Nanobody variants against a putative pterin-4-alpha-carbinolamine dehydratase

The target is a putative pterin-4-alpha-carbinolamine dehydratase from Planctomycetota, or possibly one domain of it. Its sequence is: MTTTAEQLTKKKCAPCEGGVPPLSSKEAQELASNVEGWAISADGKVIRREWTAKNFVAAMAFLNNVAELAEEEGHHPDLHLVGYRNLAIELTTHAIGGLSENDFILAAKINRVPVATKG

The binder is a nanobody (VHH) of 119 residues, starting from: EVQLVESGGGLVQPGGSLRLSCAASGFLLSSYAMSWVRQAPGKGLEWIGRIFKRGLTLYNPSLKSLVTISRDNSKNTLYLQMNSLRAEDTATYYCARGGSYDTGSGDIWGQGTTVTVSS

Here is the predicted structure of the unmutated complex.
């Protein structure tokens, strides 16, 4: 999978190479409307979803499954586990200082990963 | 030397079941995410599902109730169990190493095994 990861690295924009601009607010809102549970931050640069897992083991299992998915996509979220079962995942594209389509693609894929919740 | 070989295809009646096998050589099956993908005559590739390195399985939602992916690491073999087969399931079935979730991609592909569902 080195080629797949290398391809994703080559897609990431660098300002000096004429990189891709961040999504506009309208584009980001349209994408977010199709991805259940993810909210755009006030500054428009991050999307975030929260879960309350059933317990610590369920939280860790979910995060490890997300990590494998993120590794194969070559795009990595910020993962938060606090209070042993309170999860948050944040996505942004650091290379462009804002949101890209990749953030929403990965958010949509994360939504398919099962997680045992407490409700 | 890295190779995937599918087997178990053939003629089956509607409503029947079939288990396909994918034997891997030259690498450990458990070290990669693996997918099943199919191509009906005259159609494009359709992703069936994926088993991740940690064992998570995710499926094409339209096929989820009809298929099960499993692997036997001691035999270095991936399986696709298909149930309640219909004429529209007639296709060549491939296993693929790596690639991306839900894209029908991979760096190593088998040659495929053909399933024909006909009364």
């Amino acid at each position: 999978m080195t080629t797949t990861a290398e391809q994703l690295t080559k897609k990431k924009c660098a300002p000096c190479e004429g990189g891709v601009p961040p999504l506009s607010s309208k584009e980001a809102q349209e994408l977010a409307s199709n991805v259940e549970g993810w909210a755009i931050s006030a500054d428009g640069k991050v999307i975030r979803r929260e879960w309350t897992a059933k317990n610590f083991v369920a939280a860790m299992a979910f995060l490890n499954n997300v990590a494998e998915l993120a590794e194969e996509e070559g795009h990595h979220p910020d993962l938060h586990l606090v209070g042993y079962r309170n999860l948050a995942i944040e996505l942004t594209t650091h290379a462009i200082g804002g949101l890209s389509e990749n953030d929403f693609i990965l958010a949509a894929k994360i939504n398919r990963v099962p997680v045992a919740t407490k409700g | 030397e890295v190779q995937l070989v599918e087997s178990g295809g053939g003629l089956v009646q509607p409503g029947g079941s079939l288990r396909l096998s994918c034997a891997a050589s030259g690498f450990l099956l458990s070290s990669y995410a693996m997918s099943w993908v199919r191509q009906a005559p005259g159609k494009g590739l359709e992703w069936i599902g994926r088993i991740f390195k940690r064992g998570l399985t995710l499926y094409n939602p339209s096929l989820k109730s009809l298929v099960t992916i499993s692997r036997d690491n001691s035999k270095n073999t991936l399986y696709l169990q298909m149930n309640s087969l219909r004429a529209e399931d007639t296709a060549t079935y491939y296993c693929a190493r790596g690639g991306s979730y839900d894209t029908g991609s991979g760096d190593i592909w088998g040659q495929g095994t053909t399933v024909t569902v006909s009364s």

The site is mostly helical. One stretch of the target presents Asn65, Glu68, Leu69, Glu72 and Glu73, another presents Lys109, Arg112, Val113 and Pro114, and Thr9 through Lys12 also contribute. Numbering runs sequentially along each chain, without an antibody scheme.

All structures and effects on binding here are computed predictions, presumably reasonable but not measured. Each variant is made from the best design so far, called the incumbent, and is compared with it.

The first variant carries Arg50His in CDR2, where the binder's arginine forms a salt bridge with target Glu72. The predicted binding outcome, relative to the starting design, is a large loss. The variant has no reliable placement on the target. Histidine is shorter than arginine and mostly uncharged, so it probably cannot maintain the bridge.

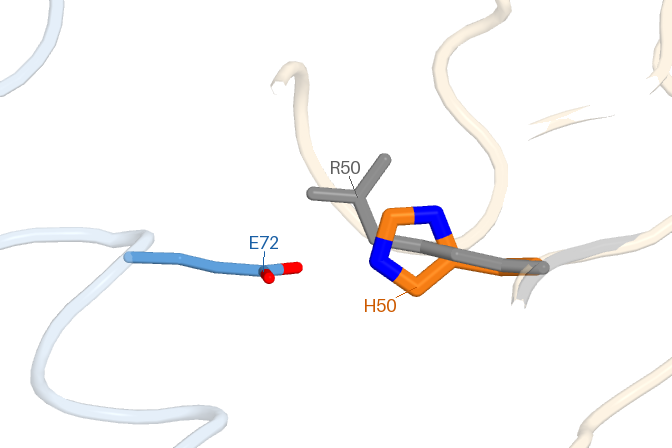
Arg50His is overlaid on the earlier pose near target Glu72, with the old side chain gray, the new one orange and the target blue. Here and below, any dashes link polar atoms that lie close in one sampled model; only those that persist from model to model count as bonds in the text.

Ala33Gly in CDR1 comes together with Arg54His in CDR2. Binder Ala33 only grazes target Glu68 and Glu72, while Arg54 rests against target Asn64 and makes a backbone hydrogen bond to Glu68. With both replacements, the binder is predicted to bind more tightly, and this variant becomes the incumbent. The new residues make little contact themselves, but their surroundings shift. Binder Arg50 gains a salt bridge to Glu68, Phe52 meets Asn65, and Tyr101 hydrogen-bonds to the backbone of Lys109. Binder Leu56 leaves Asn65 and Val113, and Pro61 leaves Arg112. The benefit may come from the loops settling differently, and neither replacement can be credited alone.

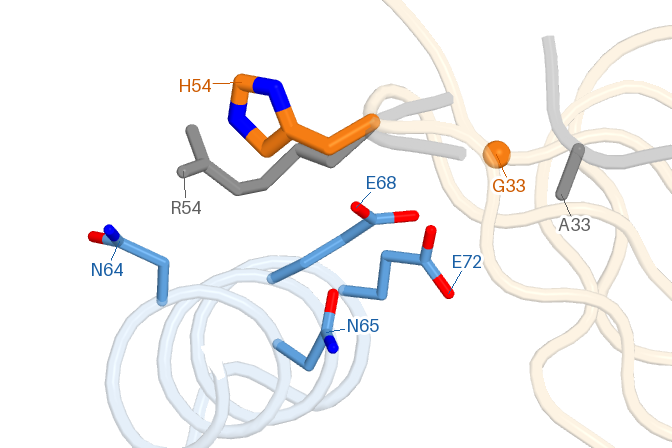
Arg54His and Ala33Gly are shown with target Asn64, Asn65, Glu68 and Glu72.

Phe52Tyr adds a hydroxyl to a CDR2 ring that lies against target Asn65, Glu68 and Leu69. It is expected to impair binding severely, and the incumbent stays. No dependable complex emerges. A likely explanation is that the ring fits snugly, leaving the hydroxyl without room or a suitable partner.

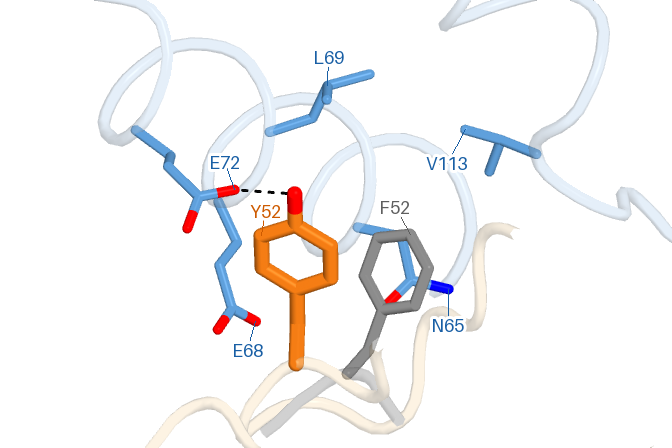
Phe52Tyr is shown with target Asn65, Glu68, Leu69, Glu72 and Val113.

Asp102Gln alters CDR3. In the incumbent, this aspartate touches target Lys10 and forms a salt bridge with Lys109, although it also lies near the like charge of Glu73. Against the incumbent, the computed result is a large loss of binding. The variant's position on the target is uncertain. Glutamine removes both the attraction and the repulsion, which suggests that the attraction matters more, though its extra length may also hurt.

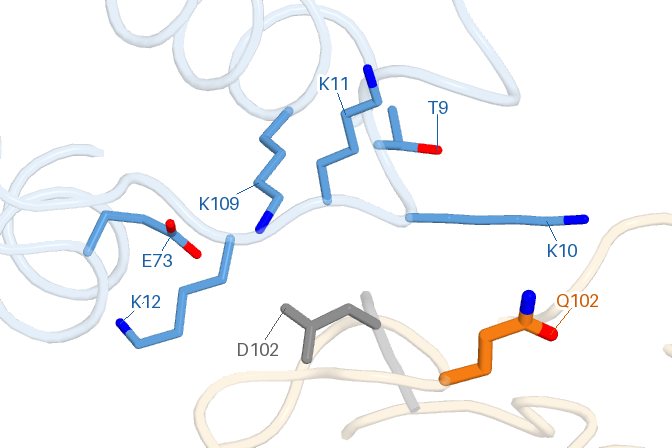
Asp102Gln is overlaid on the earlier pose near target Lys10, Glu73 and Lys109.

Lys53Arg exchanges basic residues in CDR2, where the lysine leans on target Glu68 and hydrogen-bonds to it through the backbone. With arginine in place, the binder is predicted to bind about as before, so lysine is kept. Arginine preserves those contacts and adds a salt bridge to Glu68. The cost of desolvating and ordering the side chain may cancel what the bridge provides.

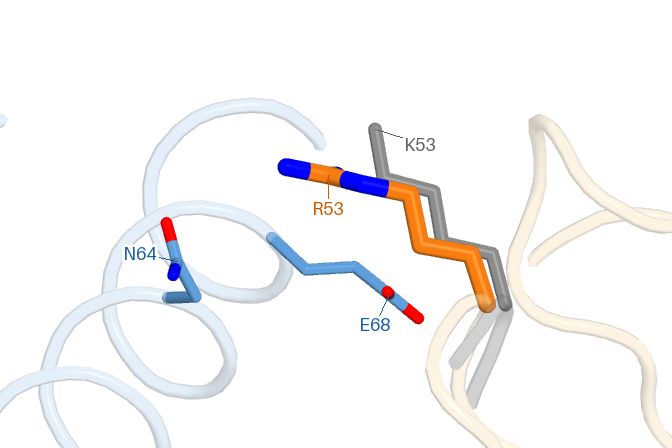
Lys53Arg is shown with target Asn64 and Glu68.

Arg50Gly removes the binder side chain that now bridges to target Glu68 and Glu72. Predicted binding suffers greatly, and the arginine stays. No trustworthy pose is found. Glycine offers these carboxylates no countercharge and may also loosen the local backbone.

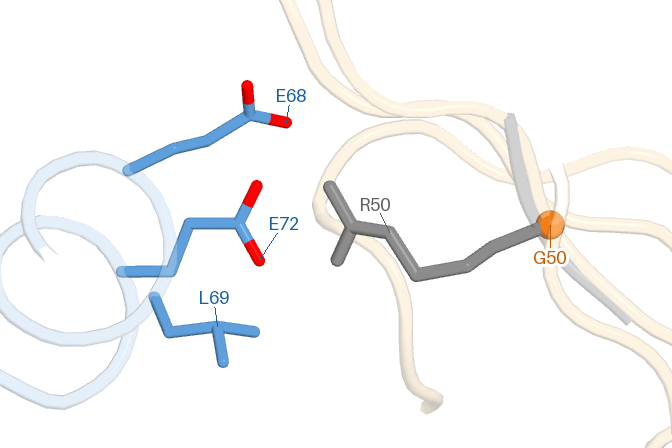
Arg50Gly is overlaid on the earlier pose near target Glu68, Leu69 and Glu72.

Gly33His is paired with Phe52Asn. Binder Gly33 lightly touches target Glu68 and Glu72, and Phe52 covers parts of Asn65, Glu68 and Leu69. The modelled outcome is a large loss of binding relative to the incumbent, and the pair is dropped. The new contacts cannot be assigned with confidence. Histidine may crowd the interface, or the small polar asparagine may fail to replace the ring's packing, but the effects cannot be separated.

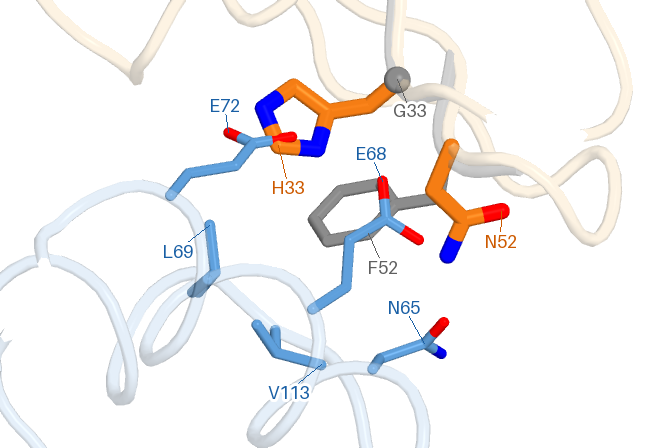
Phe52Asn and Gly33His are overlaid on the earlier pose near target Asn65, Glu68, Leu69 and Glu72.

Leu58Phe in CDR2 accompanies Gly98Lys in CDR3. Both original residues are peripheral, with Leu58 just reaching target Arg112 and Pro114, and Gly98 just reaching target Glu72. Once both are replaced, the binder is expected to bind far more loosely, so neither change is kept. There is no credible bound arrangement to inspect. Each replacement adds bulk that could disturb the interface or the loops, but the faint original contacts do not explain the result.

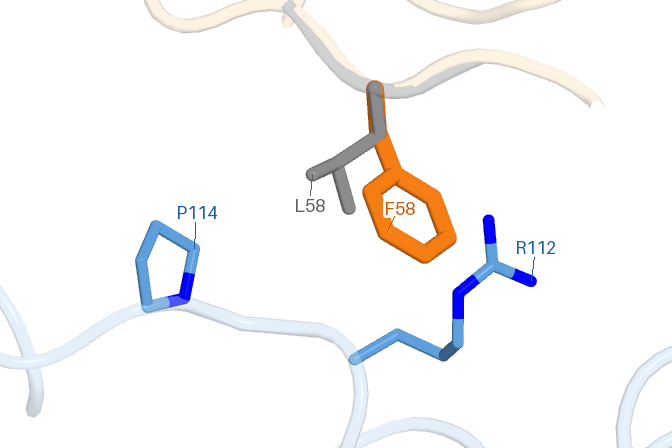
Leu58Phe is overlaid on the earlier pose near target Arg112 and Pro114.

Arg50Tyr puts an aromatic ring in place of the binder's partner for target Glu68 and Glu72. It is predicted to weaken binding sharply, and the incumbent stands. The complex is again poorly defined. Taken with histidine and glycine, tyrosine suggests that bulk or hydrogen bonding cannot substitute for a positive charge on a long side chain.

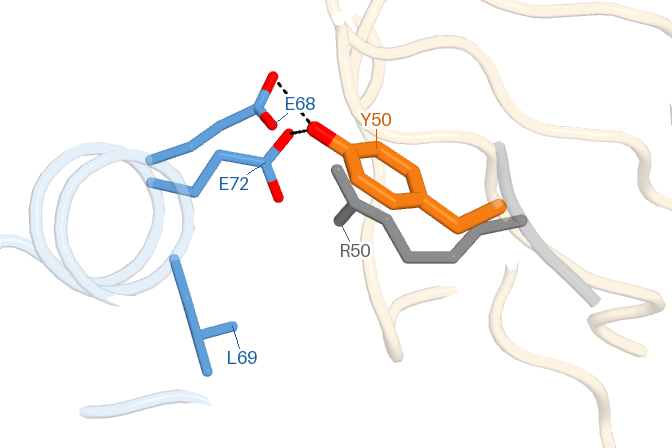
Arg50Tyr is shown with target Glu68, Leu69 and Glu72.

Ser100Phe replaces a small CDR3 residue that hydrogen-bonds to target Glu73 and touches Lys109. The predicted binding outcome is a large gain, making this the new incumbent. The ring lies against target Leu69, Lys109, Arg112 and Val113. Elsewhere, binder Leu58 settles onto target Pro114, while Tyr101 gives up its packing and hydrogen bond with Lys109. The target's leucine and valine, together with the aliphatic stems of its lysine and arginine, probably form a hydrophobic patch whose burial outweighs the lost hydrogen bonds.

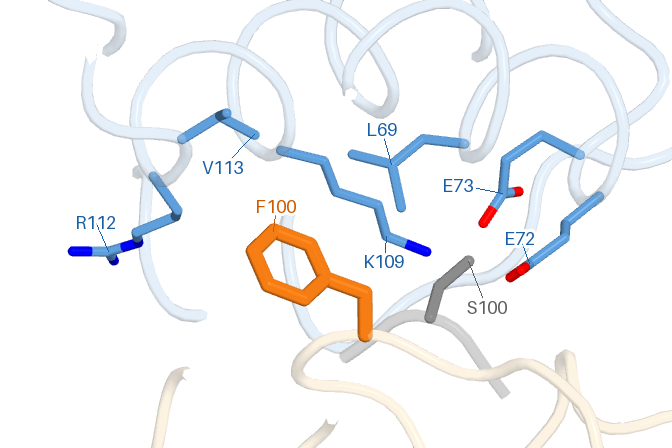
Ser100Phe is shown with target Leu69, Glu73, Lys109, Arg112 and Val113.

Asp102Gly deletes the binder carboxylate that pairs with target Lys109, beside Lys10 and Glu73. With glycine there, the binder is computed to bind much more weakly, and aspartate is retained. The variant cannot be placed reliably. As with glutamine, the missing salt bridge is the likely cause, and binder Phe100 does not make up for it.

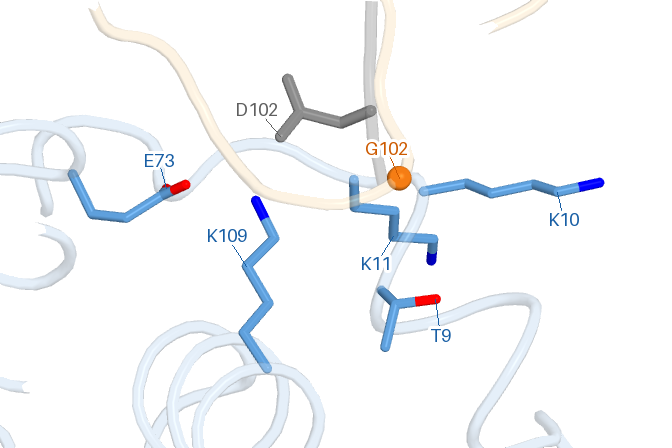
Asp102Gly is overlaid on the earlier pose near target Lys10, Glu73 and Lys109.

Leu56Val in CDR2 is combined with Gly99Ala in CDR3. Binder Leu56 sits against target Pro114, and Gly99 makes a backbone hydrogen bond to target Glu72. The pair is expected to impair binding greatly and is not carried forward. Val56 still reaches Pro114, but Ala99 has no consistent target contact, and binder Phe100 loses touch with Val113. The added methyl at position 99 may displace CDR3, although a contribution from the valine cannot be excluded.

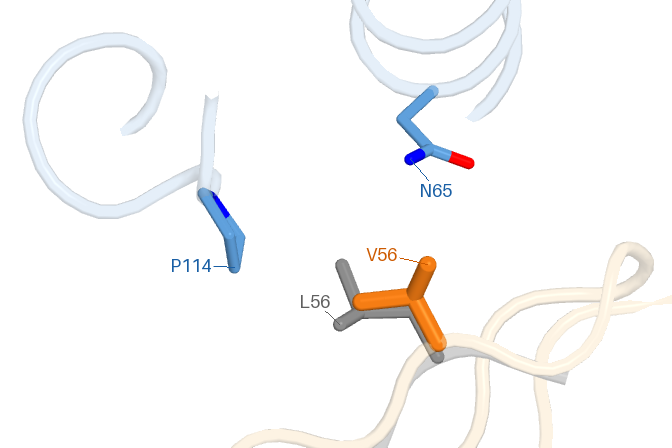
Leu56Val is shown with target Asn65 and Pro114.

Arg50Glu comes with Gly104Asp. Binder Arg50 pairs with target Glu68 and Glu72, whereas Gly104 in CDR3 makes no lasting contact. Compared with the incumbent, the prediction is a large loss of binding, and both replacements are discarded. No convincing complex forms. Glutamate would plausibly be repelled by the target's carboxylates, in keeping with the other results at position 50. The effect of Gly104Asp alone is unknown.

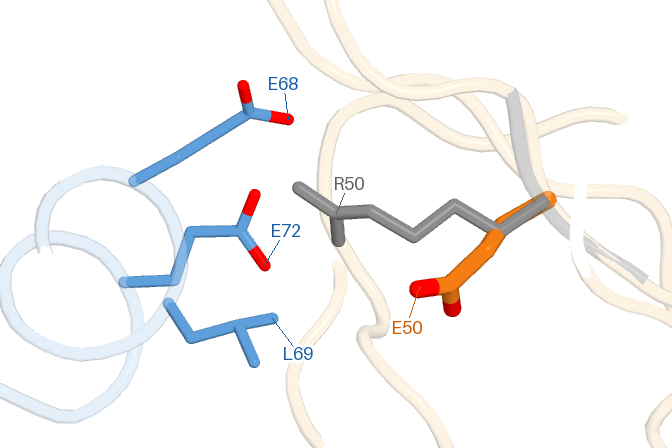
Arg50Glu is overlaid on the earlier pose near target Glu68, Leu69 and Glu72.

Another variant joins Phe52Tyr to Lys53Ile. The binder's phenylalanine contacts target Asn65, Glu68 and Leu69, and its lysine supplies packing and a backbone hydrogen bond to Glu68. With both replaced, the binder is predicted to hold the target far more loosely, so the incumbent remains. The bound geometry is unresolved. Tyrosine alone is already damaging in an earlier background, so this says little about isoleucine.

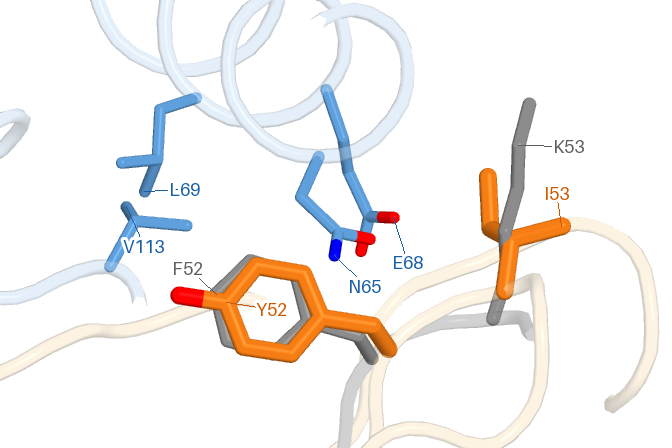
Phe52Tyr and Lys53Ile are shown with target Asn65, Glu68, Leu69 and Val113.

Thr57Val changes a CDR2 residue that has no regular contact with the target. It makes essentially no difference to predicted binding, and threonine stays. Valine does not engage the target either. The side chains are similar in shape, and exchanging a hydroxyl for a methyl presumably matters little here.

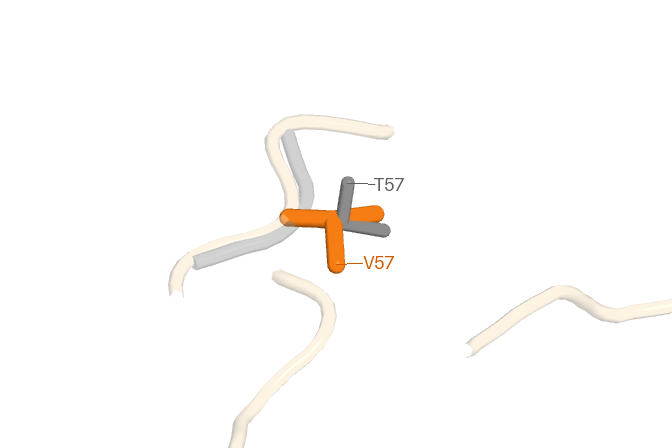
Thr57Val is shown with no target residue close enough to draw.

Gly33Pro alters a CDR1 residue whose backbone, in the current incumbent, hydrogen-bonds to target Glu68. The computed binding outcome is a large loss, and glycine is kept. Proline only brushes Glu68 and Glu72, and the hydrogen bond is gone. It has no backbone amide hydrogen to donate and restricts the loop's shape, either of which could account for the result.

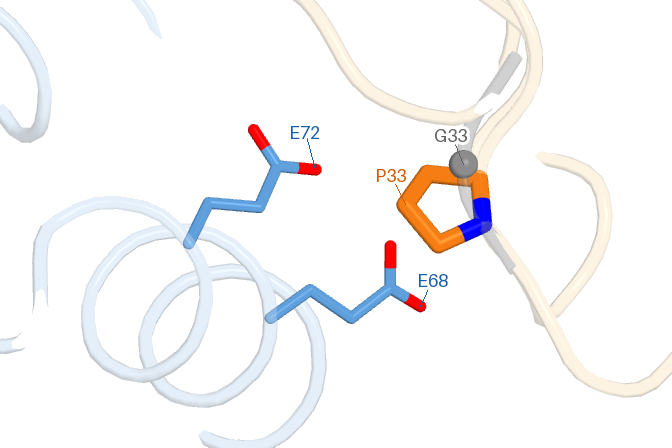
Gly33Pro is shown with target Glu68 and Glu72.

His54Ser shortens a CDR2 side chain that scarcely reaches target Asn64. Once serine is in place, the binder is predicted to bind more tightly, and the variant becomes the incumbent. Ser54 forms a hydrogen bond with target Asn65. Its small side chain probably positions a polar group where the bulkier histidine cannot.

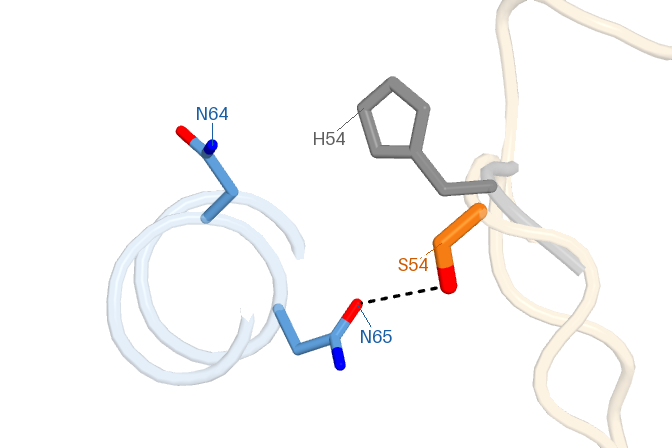
His54Ser is shown with target Asn64 and Asn65.

The best design overall carries Ala33Gly, Arg54Ser (by way of histidine) and Ser100Phe. It ranks far above the start in predicted binding, and its interface is modelled with confidence. Its sequence is: EVQLVESGGGLVQPGGSLRLSCAASGFLLSSYGMSWVRQAPGKGLEWIGRIFKSGLTLYNPSLKSLVTISRDNSKNTLYLQMNSLRAEDTATYYCARGGFYDTGSGDIWGQGTTVTVSS

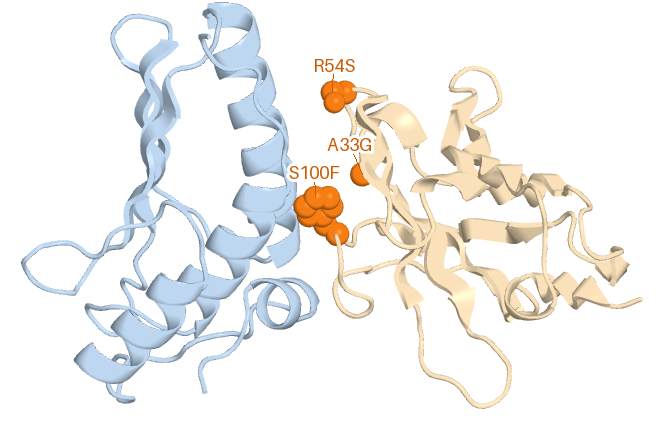
The final complex has the target in pale blue and the binder in pale orange, with side chains that differ from the start as orange spheres.

The predictions favor a binder that matches the charges of this site and covers the nonpolar surface between them. Binder position 50 calls for a long cationic side chain, here arginine, facing target Glu68 and Glu72. Position 102 calls for an acid, here aspartate, facing target Lys109. Phenylalanine suits position 52, against target Asn65, Glu68 and Leu69, and also position 100, against Leu69, Lys109, Arg112 and Val113.

Around this core, the predictions favor a small hydrogen-bonding residue at binder position 54 and glycine at 33. They probably favor glycine at 99 too, where the backbone meets target Glu72. Binder Leu56 and Leu58 rest on target Pro114, and Tyr101 on Thr9 and Arg112, though none is tested alone. Position 53 accepts lysine or arginine, and 57 accepts threonine or valine. The replacements to avoid are those that remove the charge at 50 or 102, add a hydroxyl to the ring at 52, or put proline at 33.